# Side-chain swaps in a nanobody against an RsiV family protein

The starting design is a 116-residue nanobody that meets its target, an RsiV family protein from Eubacteriales, through CDR3, CDR2 and one framework face. All structures and binding effects here are computed, not measured.

Target: QLNLPIFFKDSRYIRAISDNIKEQMRNQIKKDDTKSYFIDQDKDSPVKDFESINKYQDFYFNKNGNLVISFDEYEVAPGYMGAVEFVIPNKVIKRLR

Starting design: QVQLQESGGGLVQAGGSLRLSCAASGNTFSLRIYGWYRQAPGKEREFVAGIVGDGTLYADSVKGRFTISRDNAKNTVYLQMNSLKPEDTAVYYCAAGEGLLTFDYWGQGTQVTVSS

Co-folded model of the target and the binder:
Amino acid sequence: QLNLPIFFKDSRYIRAISDNIKEQMRNQIKKDDTKSYFIDQDKDSPVKDFESINKYQDFYFNKNGNLVISFDEYEVAPGYMGAVEFVIPNKVIKRLR
Amino acid sequence: QVQLQESGGGLVQAGGSLRLSCAASGNTFSLRIYGWYRQAPGKEREFVAGIVGDGTLYADSVKGRFTISRDNAKNTVYLQMNSLKPEDTAVYYCAAGEGLLTFDYWGQGTQVTVSS
């Protein structure tokens, strides 16, 4: 079990990473209309939109040294999407210093 | 530019211990995170351990056996490896990054071989 990284307690990191993930989700939907995420849903949807990662968010570093944010099945997308993950671009992190 | 040089690799029996060192040189003031990766033959390079500020991160496969630490005065990062297993056999790479959450610089690697 990993120690909670101090950088996920910084709201600037939370906001920047979350915004980037939502941007990636929207781009994926634009390119492939069979993809679905819990974003930009109708107000009467039974499932709450994804807005933000939290300070306990699952993550890992991939072979290239990039931060990867992972979500369990049903967490941010319908079941048919399975578990999903998002590689966070280097520039998103480096802007925050 | 930043240069990273690993040392301390070698051959060790299962159950033994080994300490790797990574000396950082160049423009090290910009570095925010240090870490260790490893690559076993035929496998992709994988994250092992990282240190950022006072925080540390470990892959599940090494948790409780490996400890990352840092000596700021020497610009050196260490990986103490205890209770070594044959599965730990790999080339170990030191890595560092200017952002808190990404690794941009890589060392040449040092071989660790754990015999049964």

Numbering is sequential along each chain, not by an antibody scheme. In CDR3, L101 lies against target F7, Y13, L67 and I93, while F103 rests on target F61 and pairs backbones with G65. CDR2 covers target P5, F7, F59 and F61, and framework Y37, E44 and R45 hold target N62 and K63. Each mutant is compared with the baseline, the best design up to that point.

Mutant 1. If the binder takes on Y to K at position 58 and F to Y at position 103, its predicted engagement is impaired. CDR2 residue 58 only grazes target L2 in either form, and Y103 keeps the contacts with target F61 and G65. The contacts do not explain the loss.

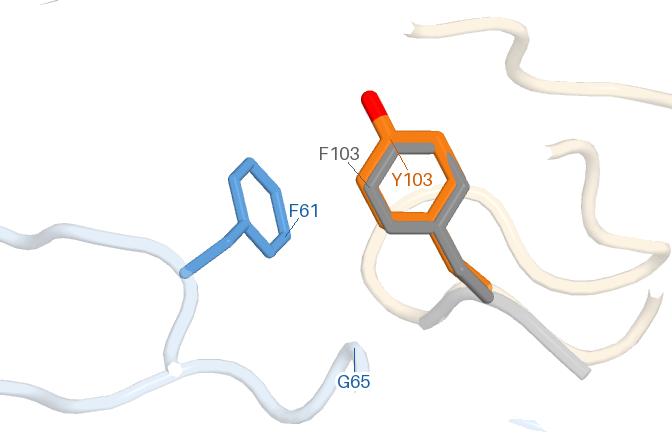
F to Y at position 103 beside target F61 and G65, with the old side chain gray, the new one orange and target residues blue. In every panel, a dashed line is a polar contact in that particular model; the description keeps to bonds found in a majority of the models.

Mutant 2. With R to K at position 32 and T to I at position 102, modelled affinity worsens sharply. In the baseline, R32 in CDR1 brushes target R97, and T102 in CDR3 hydrogen-bonds to the target G65 backbone. Isoleucine lacks the hydroxyl, a possible cause, but the mutant cannot be placed reliably.

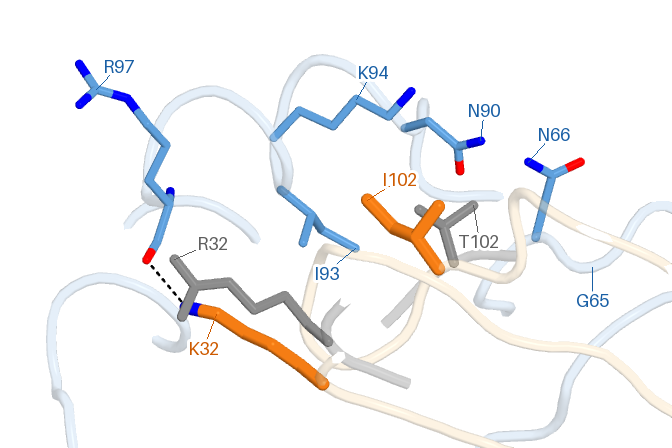
T to I at position 102 and R to K at position 32, near target G65, N90 and R97.

Mutant 3. After L to N at position 57 and E to D at position 98, the binder shows a large predicted loss in affinity. Its placement is uncertain. Asparagine may suit target P5, F59 and F61 poorly, and the shorter CDR3 aspartate may miss the salt bridge to target K94.

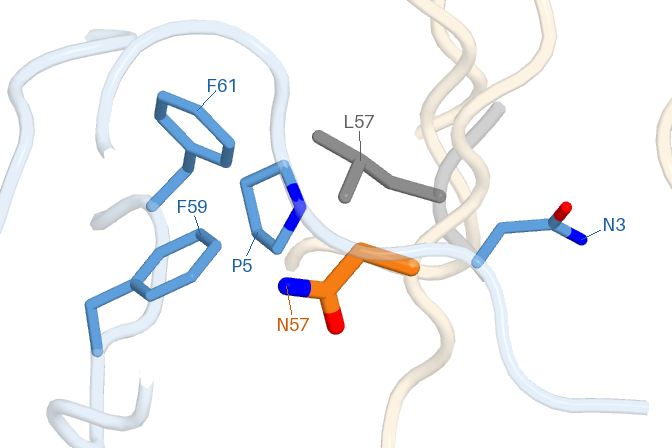
L to N at position 57, near target P5, F59 and F61.

Mutant 4. Combining L to Y at position 101 with F to S at position 103 gives a much weaker predicted binder. No dependable pose emerges. Tyrosine may crowd the nonpolar site around target F7 and L67, while serine gives up the ring that covers target F61.

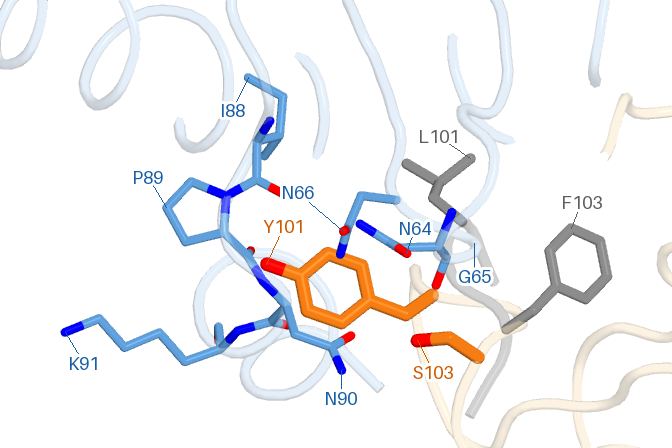
L to Y at position 101 and F to S at position 103, overlaid on the baseline pose near target G65, I88 and N90.

Mutant 5. Swapping G to T at position 99 and L to I at position 101 yields a binder expected to grip more firmly. In CDR3, G99 only skims the target, whereas T99 hydrogen-bonds to target N90 and touches I93. I101 trades target Y13 for I88 and N90 and pairs backbones with L67. Binder I33 also reaches target F61. These gains plausibly outweigh losing the contacts of binder V52 with target F7 and binder D104 with target N90. This becomes the baseline.

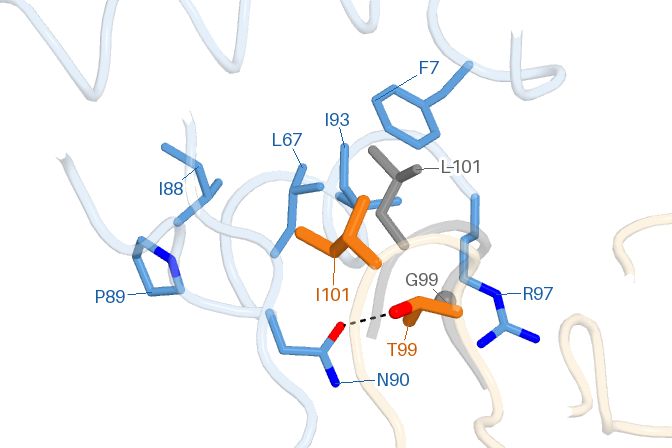
L to I at position 101 and G to T at position 99, near target L67, I88, N90 and I93.

Mutant 6. When T to I at position 102 and F to L at position 103 enter the binder, predicted affinity falls steeply. The pose is unresolved. Baseline T102 now hydrogen-bonds to target N90, which an isoleucine side chain cannot do, and leucine offers target F61 no aromatic face.

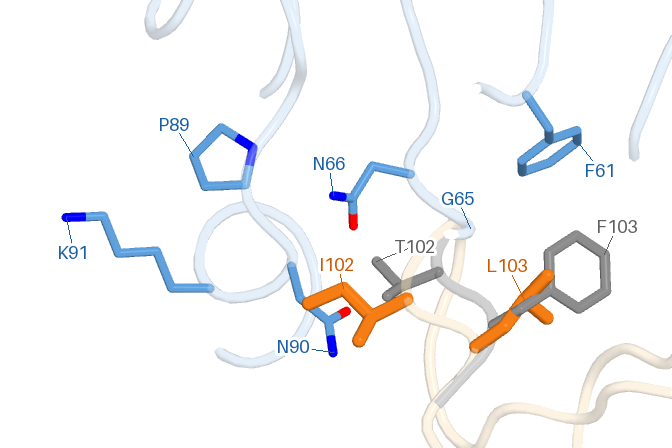
T to I at position 102 and F to L at position 103, overlaid on the baseline pose near target F61, G65 and N90.

Mutant 7. With L to A at position 100 and F to L at position 103, engagement will likely be severely impaired. In the baseline, these CDR3 residues cover target I6, F7, Y13 and F61. Shrinking both may leave too little contact, though the mutant has no trustworthy pose to confirm it.

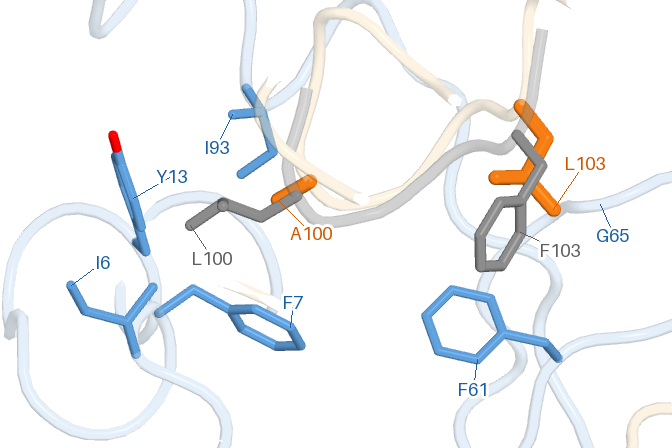
L to A at position 100 and F to L at position 103, overlaid on the baseline pose near target F7, Y13 and F61.

Mutant 8. For S to T at position 30 and I to V at position 33, computed affinity is far worse. Both lie in CDR1, where residue 30 makes no consistent contact. Valine, one carbon shorter, appears unable to reach target F61, and binder T102 also loses its bond to target N90.

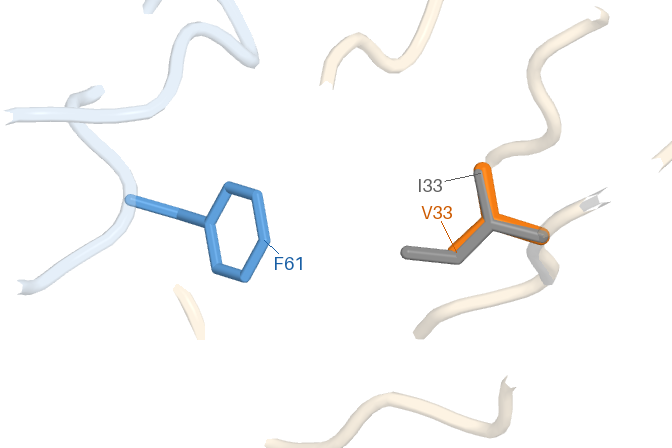
I to V at position 33, beside target F61.

Mutant 9. After L to I at position 100 and F to W at position 103, a large affinity loss is predicted. I100 loses target F7, and W103 still touches target F61 but drops the backbone bond to G65. Despite some new contacts, binder Y37 releases target N62 and K63, and binder I33 leaves target F61. The larger ring may displace its neighbors.

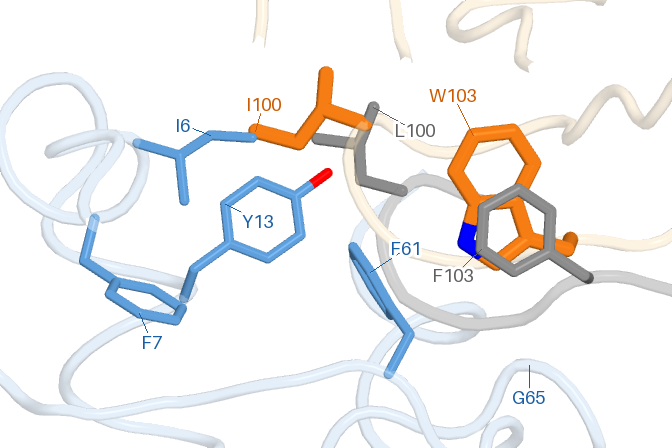
L to I at position 100 and F to W at position 103, near target F7, Y13, F61 and G65.

Mutant 10. Pairing I to L at position 33 with L to P at position 100 makes a stronger predicted binder. L33 keeps target F61, while P100 keeps target F7 and Y13 but loses I6. Proline may stiffen CDR3, though the contacts themselves offer no explanation. Both swaps join the baseline.

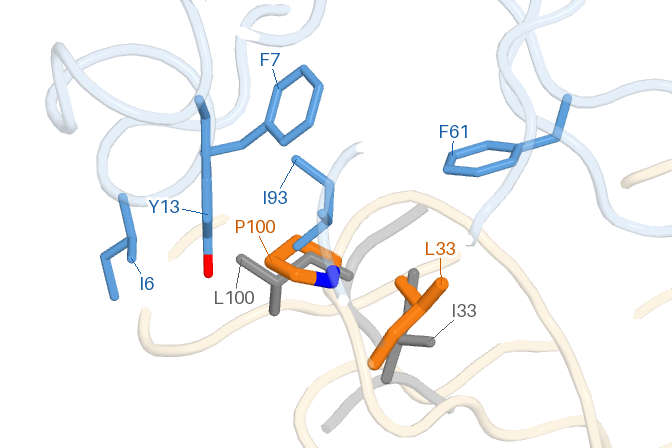
L to P at position 100 and I to L at position 33, near target F7, Y13 and F61.

Mutant 11. Swapping G to R at position 53 and L to V at position 57 leaves the modelled grip about as firm. In CDR2, residue 53 stays clear of the target, and V57 keeps target F59 but loses L2 and F61. A new contact between binder D54 and target K9 may compensate. The baseline is unchanged.

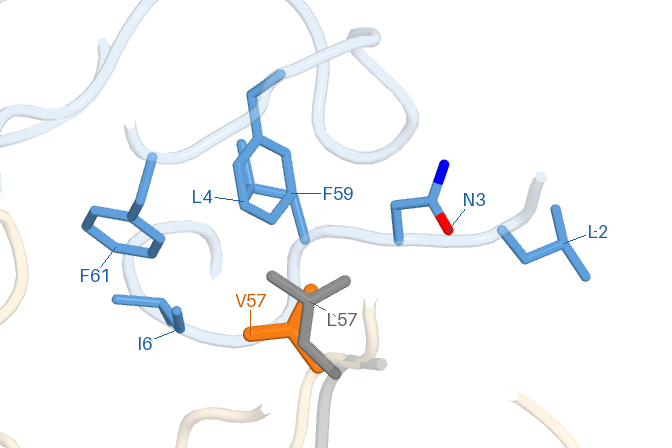
L to V at position 57, near target L2, F59 and F61.

Mutant 12. When G to F at position 55 and T to S at position 99 are introduced, predicted affinity falls. F55 gives CDR2 new contacts with target P5 and K9. S99 retains the hydrogen bond to target N90 but no longer lies snugly against N90 or K94, so the threonine methyl may matter, as may the flexibility of G55.

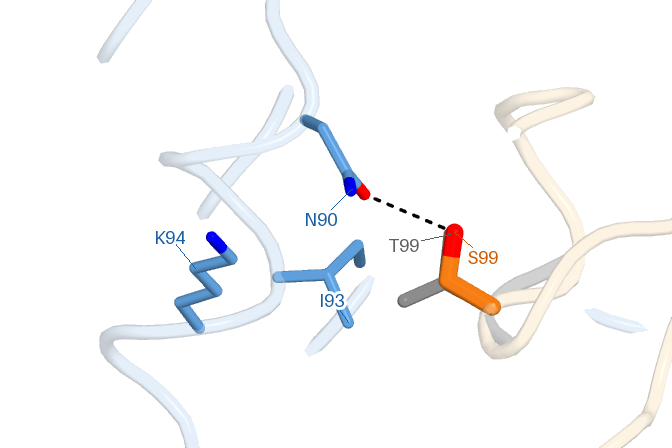
T to S at position 99, near target N90, I93 and K94.

Mutant 13. If the binder takes on P to I at position 100 and I to L at position 101, engagement is likely impaired. Residue 100 keeps target F7 and Y13. L101 gains target Y13 but loses I88 and the backbone bond to L67, reversing changes seen in mutant 5. This suggests that isoleucine fits here better.

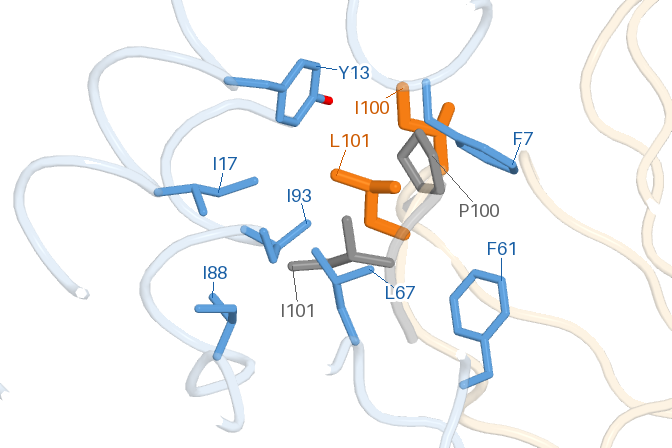
I to L at position 101 and P to I at position 100, near target F7, Y13, L67 and I88.

Mutant 14. With I to T at position 101 and T to I at position 102, computed affinity worsens greatly. The smaller, polar T101 loses target I88, I93 and the L67 backbone bond. Neither I102 nor binder T99 now hydrogen-bonds to target N90. A new salt bridge from binder D104 to target K94 apparently cannot compensate.

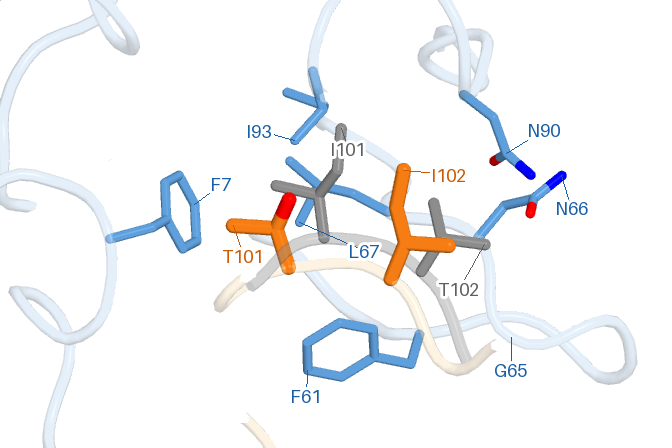
I to T at position 101 and T to I at position 102, near target L67, N90 and I93.

Mutant 15. After T to I at position 56 and P to E at position 100, the binder shows a predicted gain in affinity. CDR2 residue 56 only brushes target N3 either way. E100 gives up target F7 but touches I6, hydrogen-bonds to Y13 and forms a salt bridge with R97, which binder R32 now also contacts. This polar pairing is the likelier cause, though it is not isolated. Both swaps are carried forward.

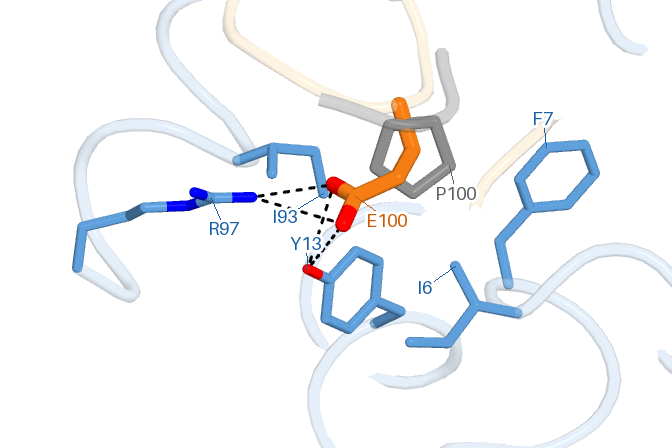
P to E at position 100, near target I6, Y13 and R97.

Mutant 16. Combining R to H at position 32 with L to A at position 57 gives a weaker predicted binder. H32 replaces a like-charge approach to target R97 with a hydrogen bond, which looks favorable. A57, however, exchanges target P5, F59 and F61 for L2 and F7, and that lost coverage may dominate.

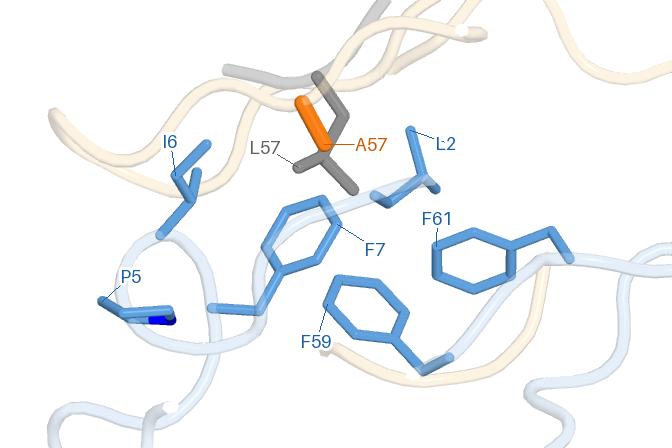
L to A at position 57, near target P5, F59 and F61.

Mutant 17. Swapping T to L at position 102 and F to W at position 103 yields a far looser predicted grip. L102 gains target I93 and K94 but loses the N90 hydrogen bond, and W103 again drops the backbone bond to target G65. The pose shifts, pulling binder R32 off target R97 and binder L33 off target F61. Added bulk may prevent CDR3 from seating.

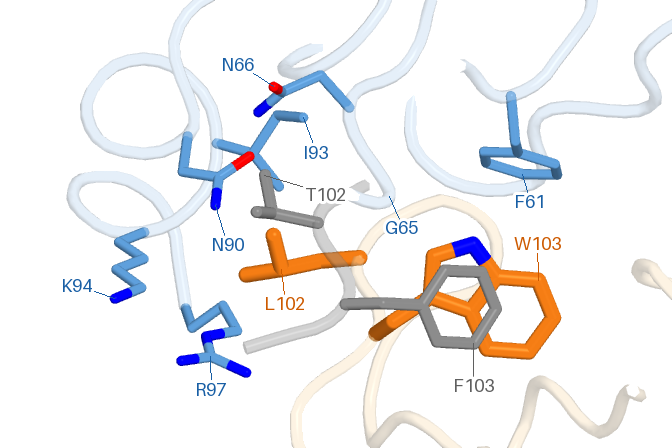
T to L at position 102 and F to W at position 103, near target F61, G65 and N90.

The best design is mutant 15, which carries L33, I56, T99, E100 and I101. Its modelled interface is confident, and it is predicted to bind far better than the start.

Final design: QVQLQESGGGLVQAGGSLRLSCAASGNTFSLRLYGWYRQAPGKEREFVAGIVGDGILYADSVKGRFTISRDNAKNTVYLQMNSLKPEDTAVYYCAAGETEITFDYWGQGTQVTVSS

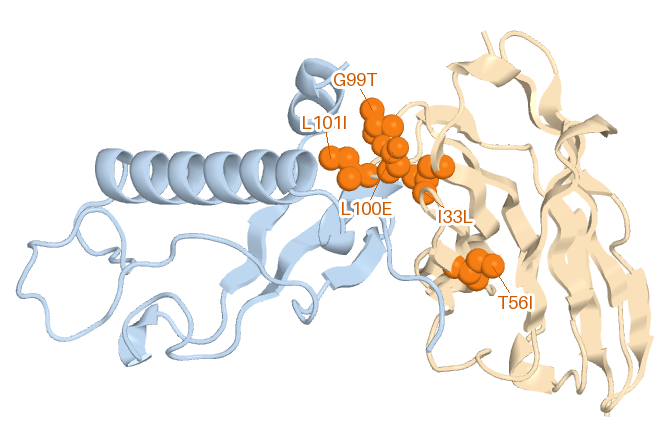
The final complex, with the target pale blue, the binder pale orange and side chains that differ from the start as orange spheres.

Because the swaps come in pairs, individual preferences are inferences. The predictions favor a CDR3 with isoleucine at 101 against target F7, L67, I88 and I93, and phenylalanine at 103 against target F61, each also making a backbone hydrogen bond. They favor threonines at 99 and 102 to bond with target N90, and glutamate at 100 to meet target Y13 and R97. Medium aliphatic side chains at 33 and 57 cover target F61 and F59, while framework Y37, E44 and R45 hold target N62 and K63.

The predictions argue against an aliphatic replacement for T102 or any tested substitute for F103, since every such mutant fares worse. They also discourage shortening residue 33 or making residue 57 very small or polar.